The target is a MoaD family protein from Thermoprotei, possibly a single domain of it, and the binder is an 82-residue minibinder. The site spans several target strands, a short helix and nearby loops.

Target sequence: MRITVKLYGVLRDLAGRETLELSCEYDECVLYRIFEKIVQTHPELKNYINVVDKEIYVRGVNIIINGRHIMFYDINEIVKEDLLIDILPPVSGGS

Starting binder: EEVEITPEQRERLEELWEEFEREGPDEEEREDGRIFASAPFQLLFAKADPVRVKGNKVVLPADFDVDEPLEKMIERLEERRQ

Folding the sequences together gives this model.
């Protein structure tokens, strides 16, 4: 499975890029484990997203997965298609 | 303690999300508007610190008023005059 993460606003500046590319295979493709891998490979995001005990802790950002907000997913489910993950910065507008 | 988004609140938010997606302008605006379609939910996730996602549940700090962001999201939809 291919995972593309798009970063916006201050997150793009923090990461030094606007797109992150990852992949998962088989049992790695559990949604919360995908977020574990995102943060492990890009620790600059850990102040906004962290995974502890199969829970995702989100601080100020919004996470959109294939056009749907993360709140409408079951993060314990196995993903069966490529993902586009948009991570939107806090609404404060722009620094 | 902690407050979970109720099934009724989740269903209402999902309806609002789908409404924003379906009522979007032309295809060019829909692609850019992916960020705008999430804007109502930014009120929920921006005000709570942290938001915890547990399985299919969203858990918020105990003193968080879930109704305020929900009211704002509905108000925003009504401002679109649709």

Every structure and binding outcome here is a computational prediction rather than a measurement. Each candidate is made from, and compared with, the best design so far, called the parent. All mutations are in the binder.

What is the predicted consequence of combining R10K, E21K and V53L? Binder Arg10 hydrogen-bonds to the backbone of target Met71 and Phe72, Glu21 grazes target Gly67, and Val53, on a strand, pairs with target Ile56 and rests against Ile75.

Probably stronger engagement, and this candidate becomes the parent. Lys10 keeps only the Met71 hydrogen bond but still leans on Phe72, Lys21 bonds to the Gly67 backbone, and Leu53 adds side-chain contact with target Ile56 and Ile70. Fuller hydrophobic packing may help, though no single mutation can take the credit.

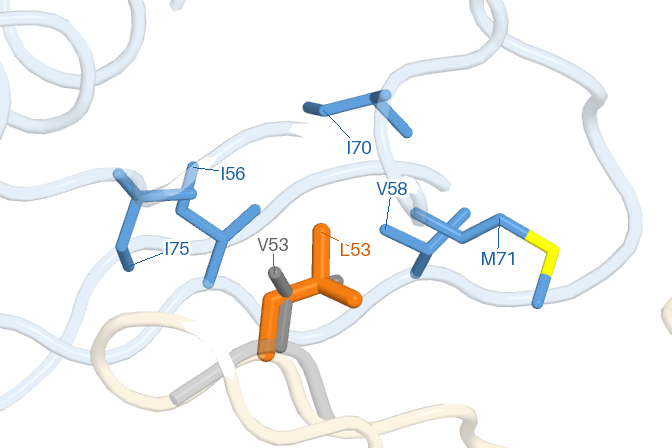
V53L beside target Ile56, Val58, Ile70, Met71 and Ile75, with the old side chain gray, the new one orange and target residues blue. Each close-up shows one of several predicted models, with close polar atoms joined by dashes; a bond that most other predictions lack is treated as absent in the text.

Is E14W predicted to bind more weakly than the parent, or more strongly? Glu14, in the binder's first helix, forms a salt bridge with target Arg68 and touches Phe72.

Probably neither, so the parent stays. Tryptophan lies against both residues, while binder Lys21 loses its hydrogen bond. The broad ring may make up for the missing charge pair.

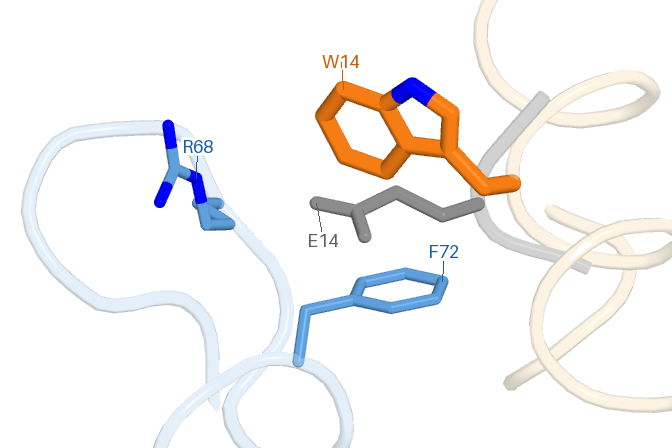
E14W with target Arg68 and Phe72.

Is L44M worth synthesizing for tighter binding? Leu44, in the binder's second helix, has no consistent target contact in this parent.

Probably not, as predicted binding looks unchanged, and leucine stays. The flexible methionine reaches target Met71, but that contact apparently adds little.

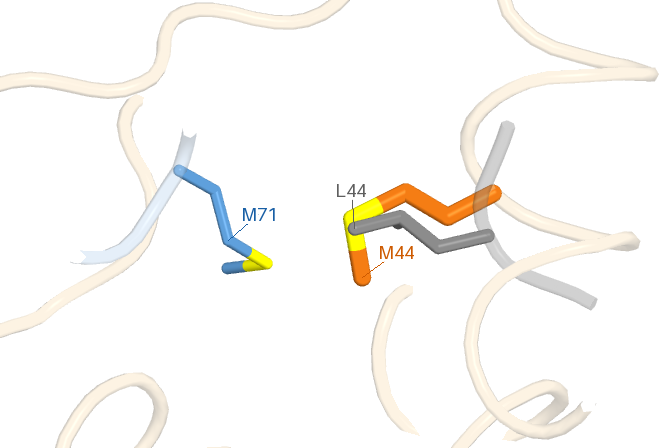
L44M with target Met71.

Would you expect S38A to loosen the binder's hold? Ser38, in the second helix, only brushes target Leu88.

No, the modelled hold tightens, and the mutation is carried forward. Ala38 settles against target Asn62, which binder Phe45 releases, while binder Gln42 bonds to the backbone of target Pro89 and Leu53 reaches target Val58. Alanine favors helices and has no hydroxyl to bury, which may let this helix sit more snugly.

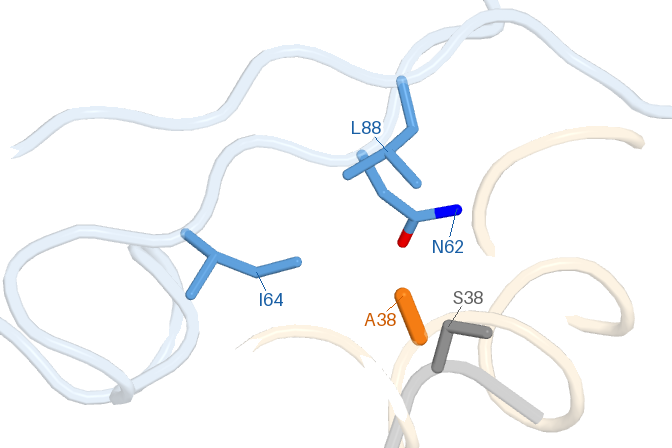
S38A with target Asn62, Ile64 and Leu88.

What do L44Y and P50S together do to binding? Binder Leu44 now touches target Met71, and Pro50, in a loop, rests against target Tyr57 and Arg59.

They weaken predicted binding and are dropped. Tyr44 finds no lasting partner, Ser50 only skims target Val58 and Arg59, and binder Ala38 loses its contact with Asn62. Lost packing at either mutated position could be responsible.

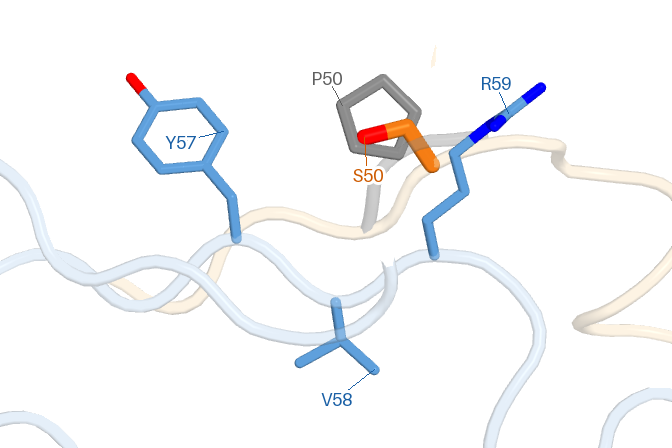
P50S with target Tyr57, Val58 and Arg59.

How is P40Q predicted to affect engagement? Pro40 sits in the binder's second helix with no regular target contact.

Engagement is probably stronger, making this the new parent. Gln40 also stays clear of the target, but neighboring contacts shift: binder Arg34 trades target Leu84 for Ile64, the Ala38 backbone bonds to Asn62, and Leu44 leaves Met71. Proline lacks a backbone amide hydrogen, so replacing it may let the helix form and seat better.

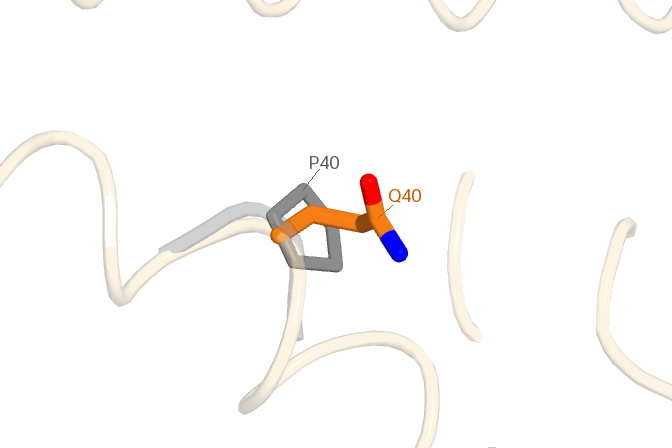
P40Q, with no target residue near enough to draw.

Would F45Y bind more weakly or more strongly in the model? Phe45, in the second helix, lies against target Asn62, His69 and Met71.

The two look roughly equal, and phenylalanine stays. Tyrosine keeps those contacts and adds target Val58, while binder Leu13 loses Met71. The shared aromatic ring probably does the work, with the hydroxyl merely tolerated.

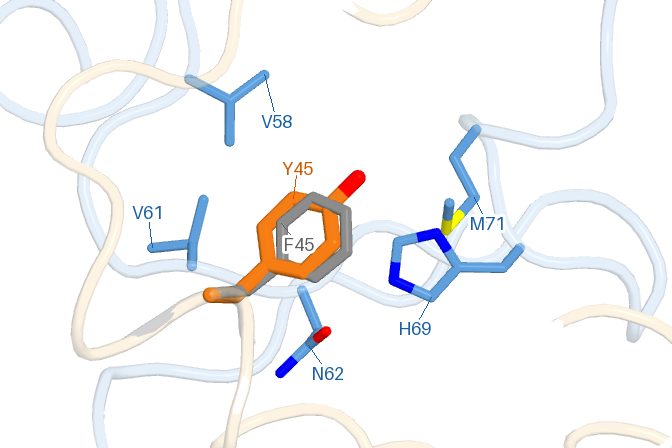
F45Y with target Val58, Val61, Asn62, His69 and Met71.

Is I5F worth making if the goal is tighter binding? Ile5, in the binder's opening loop, just grazes target Met71.

No, it is predicted to bind worse and is set aside. Phe5 does press against Met71, but binder Lys10 loses target Phe72. The bulky ring may disturb the start of the first helix.

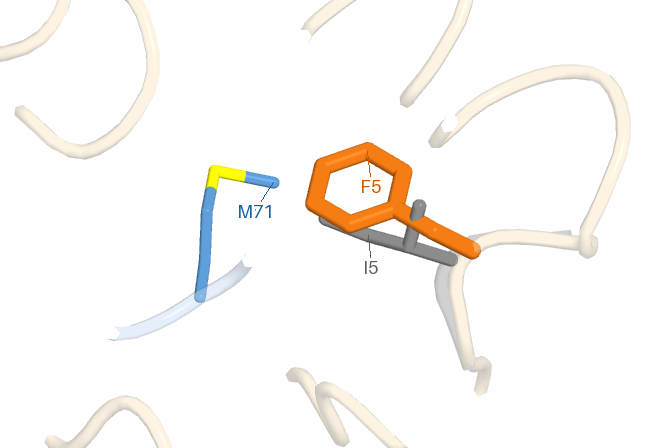
I5F with target Met71.

Would you expect Q42S with E78R to loosen the hold? Gln42, in the second helix, hydrogen-bonds to the backbone of target Pro89, while Glu78, in the third, has no persistent target contact.

No, the pair is predicted to tighten it, and both mutations join the parent. Ser42 hydrogen-bonds to target Asn62, binder Leu44 regains Met71, and Arg78 stays off the interface. A short polar side chain may fit well beside Asn62, but an indirect effect of the charge reversal cannot be excluded.

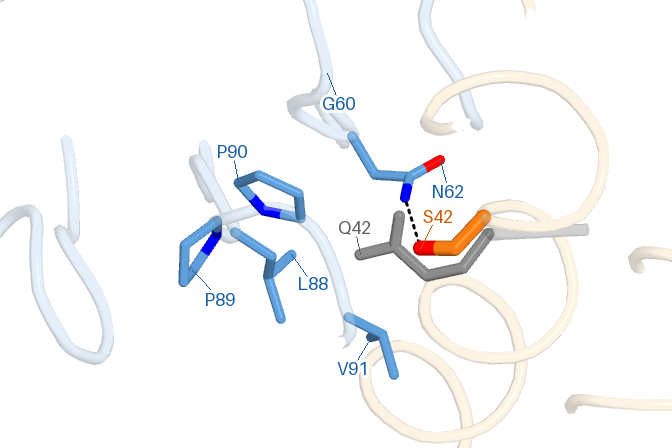
Q42S with target Gly60, Asn62, Leu88, Pro89, Pro90 and Val91.

What does I5V do to binding? The parent's Ile5 still makes only glancing contact with target Met71.

It weakens predicted binding, so isoleucine remains. Valine falls short of the target, and binder Leu53 loses target Val58. Since both larger and smaller replacements fare worse, isoleucine's size may suit this spot, although its faint contact explains little.

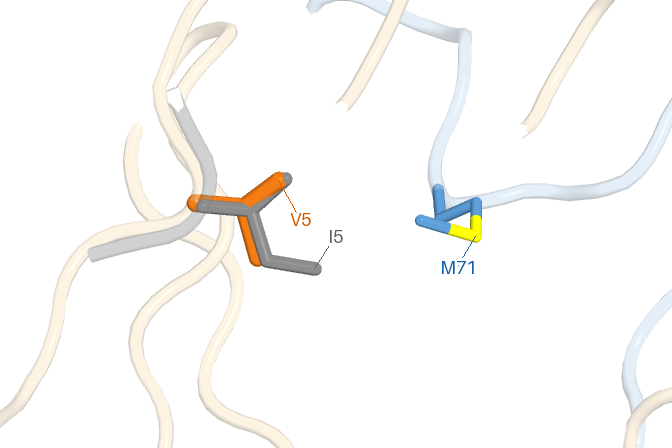
I5V with target Met71.

What consequence is predicted for F45L? Binder Phe45 currently rests on target His69 and Met71.

Probably weaker engagement, and the parent stands. Leucine keeps His69 but misses Met71, and binder Phe41 loses His69. Given that tyrosine is tolerated, this patch seems to need the reach and flat face of an aromatic ring.

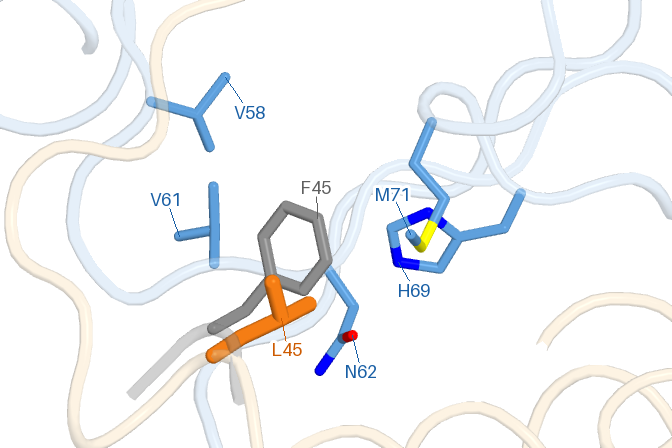
F45L with target Val58, Val61, Asn62, His69 and Met71.

Is E71R expected to bind more weakly or more strongly? Glu71, in the binder's third helix, has no stable contact with the target.

Most likely neither, and the mutation is not kept. Arginine finds no target partner either, which probably explains why reversing this charge matters so little.

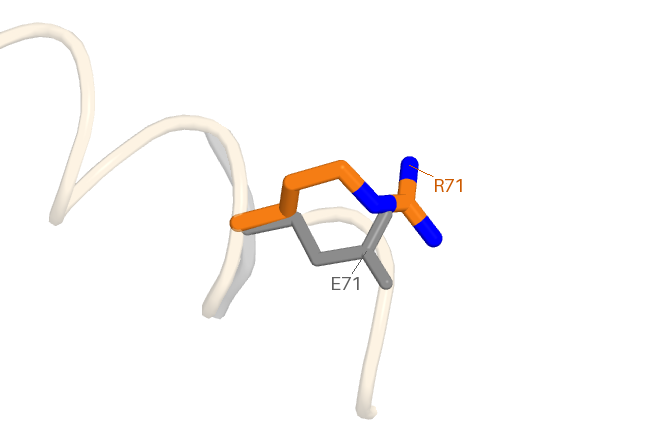
E71R, with no target residue close enough to show.

Is a candidate with L43R and P50Q worth synthesizing for tighter binding? Leu43, in the second helix, makes no sustained target contact, while Pro50 lies against target Tyr57 and Arg59.

No, it is predicted to bind far worse and is discarded. Gln50 keeps both contacts and Arg43 makes none, but binder Asp49 loses its salt bridge to Arg59 and Leu53 loses target Val58. Removing proline may relax the loop, or arginine may unsettle the binder's own packing; the two cannot be separated here.

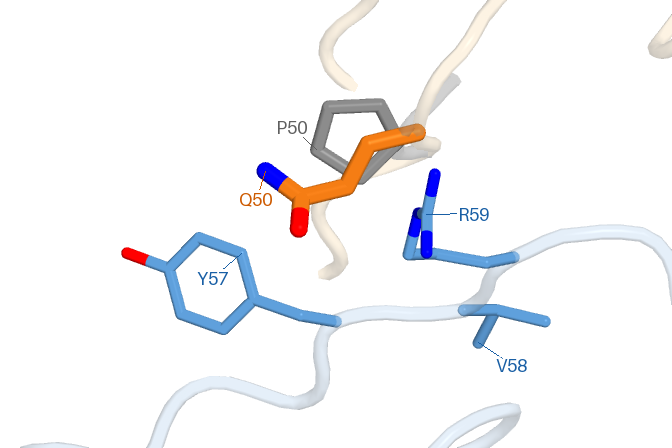
P50Q with target Tyr57, Val58 and Arg59.

Would you expect E14T to loosen the hold? Binder Glu14 still pairs with target Arg68 and touches Phe72.

Yes, the modelled hold loosens greatly, so glutamate stays. Threonine retains only Phe72. Because tryptophan does about as well without a salt bridge, the likely problem is losing Arg68 contact altogether, perhaps compounded by threonine's poor fit in helices.

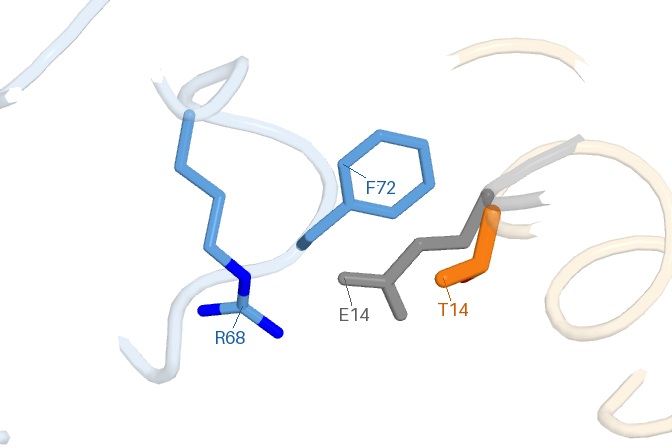
E14T with target Arg68 and Phe72.

What does E1G do to binding? Glu1, at the binder's amino terminus, has no settled target contact.

Nothing notable: predicted binding holds steady, and the parent is retained. Glycine makes no contact either, as expected for a chain end outside the interface.

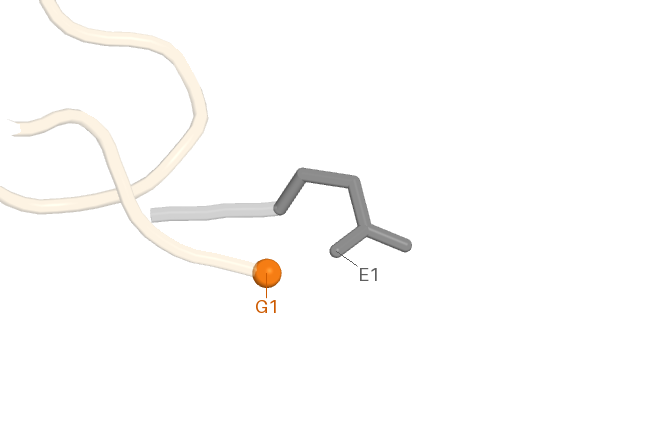
E1G, with no target residue within drawing range.

What is the predicted effect of V51N on engagement? Val51, in the binder's first strand, forms a backbone-to-backbone hydrogen bond with target Val58.

Engagement is probably far weaker, and the mutation is rejected. The binder shifts position, Asn51 only brushes target Val58 and Arg59, and binder Pro50 and Leu44 lose their packing. A new salt bridge from binder Glu31 to target Lys6 does not compensate. Branched valine favors strands much more than asparagine does, so it likely holds the backbone in shape for pairing.

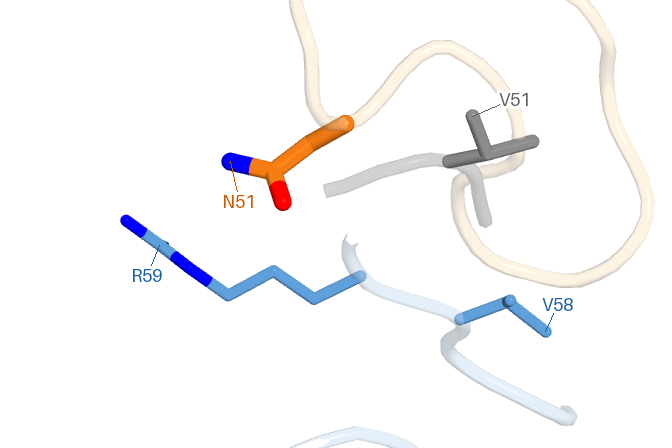
V51N with target Val58 and Arg59.

The best design overall carries R10K, E21K, S38A, P40Q, Q42S, V53L and E78R. It is predicted to bind far better than the starting binder, and its interface is modelled with confidence.

Final binder: EEVEITPEQKERLEELWEEFKREGPDEEEREDGRIFAAAQFSLLFAKADPVRLKGNKVVLPADFDVDEPLEKMIERLRERRQ

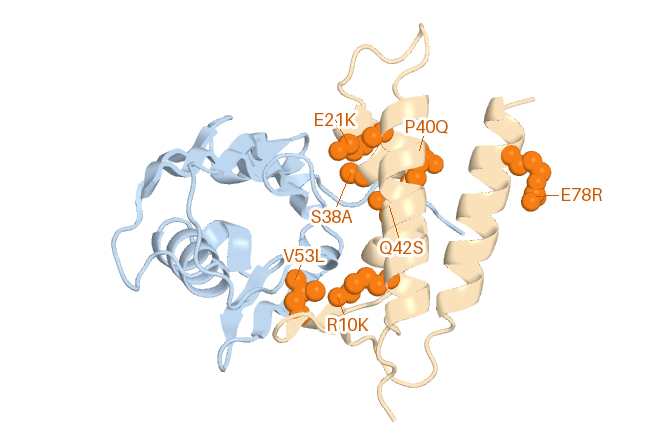
The whole final complex, with the target pale blue, the binder pale orange and side chains that differ from the start as orange spheres.

So what does this target want? The predictions favor a binder strand paired with target Ile56 and Val58, with strand-forming valine at binder position 51 and a hydrophobic residue such as leucine at 53. Just before it, Asp49 and Pro50 meet target Arg59.

Around target His69, Met71 and Phe72, the modelled interface relies on binder Leu13, Trp17, Phe41 and position 45, though only the last is varied here, and it prefers an aromatic ring. Binder position 14 should reach target Arg68, by charge pairing or broad packing. Beside target Asn62, the predictions favor alanine at binder position 38 and possibly serine at 42, with glutamine rather than proline at 40.

They argue against shrinking binder residues 14 or 45, resizing Ile5, or putting asparagine at 51. Replacing Pro50 also looks risky, though it is only tested alongside other mutations.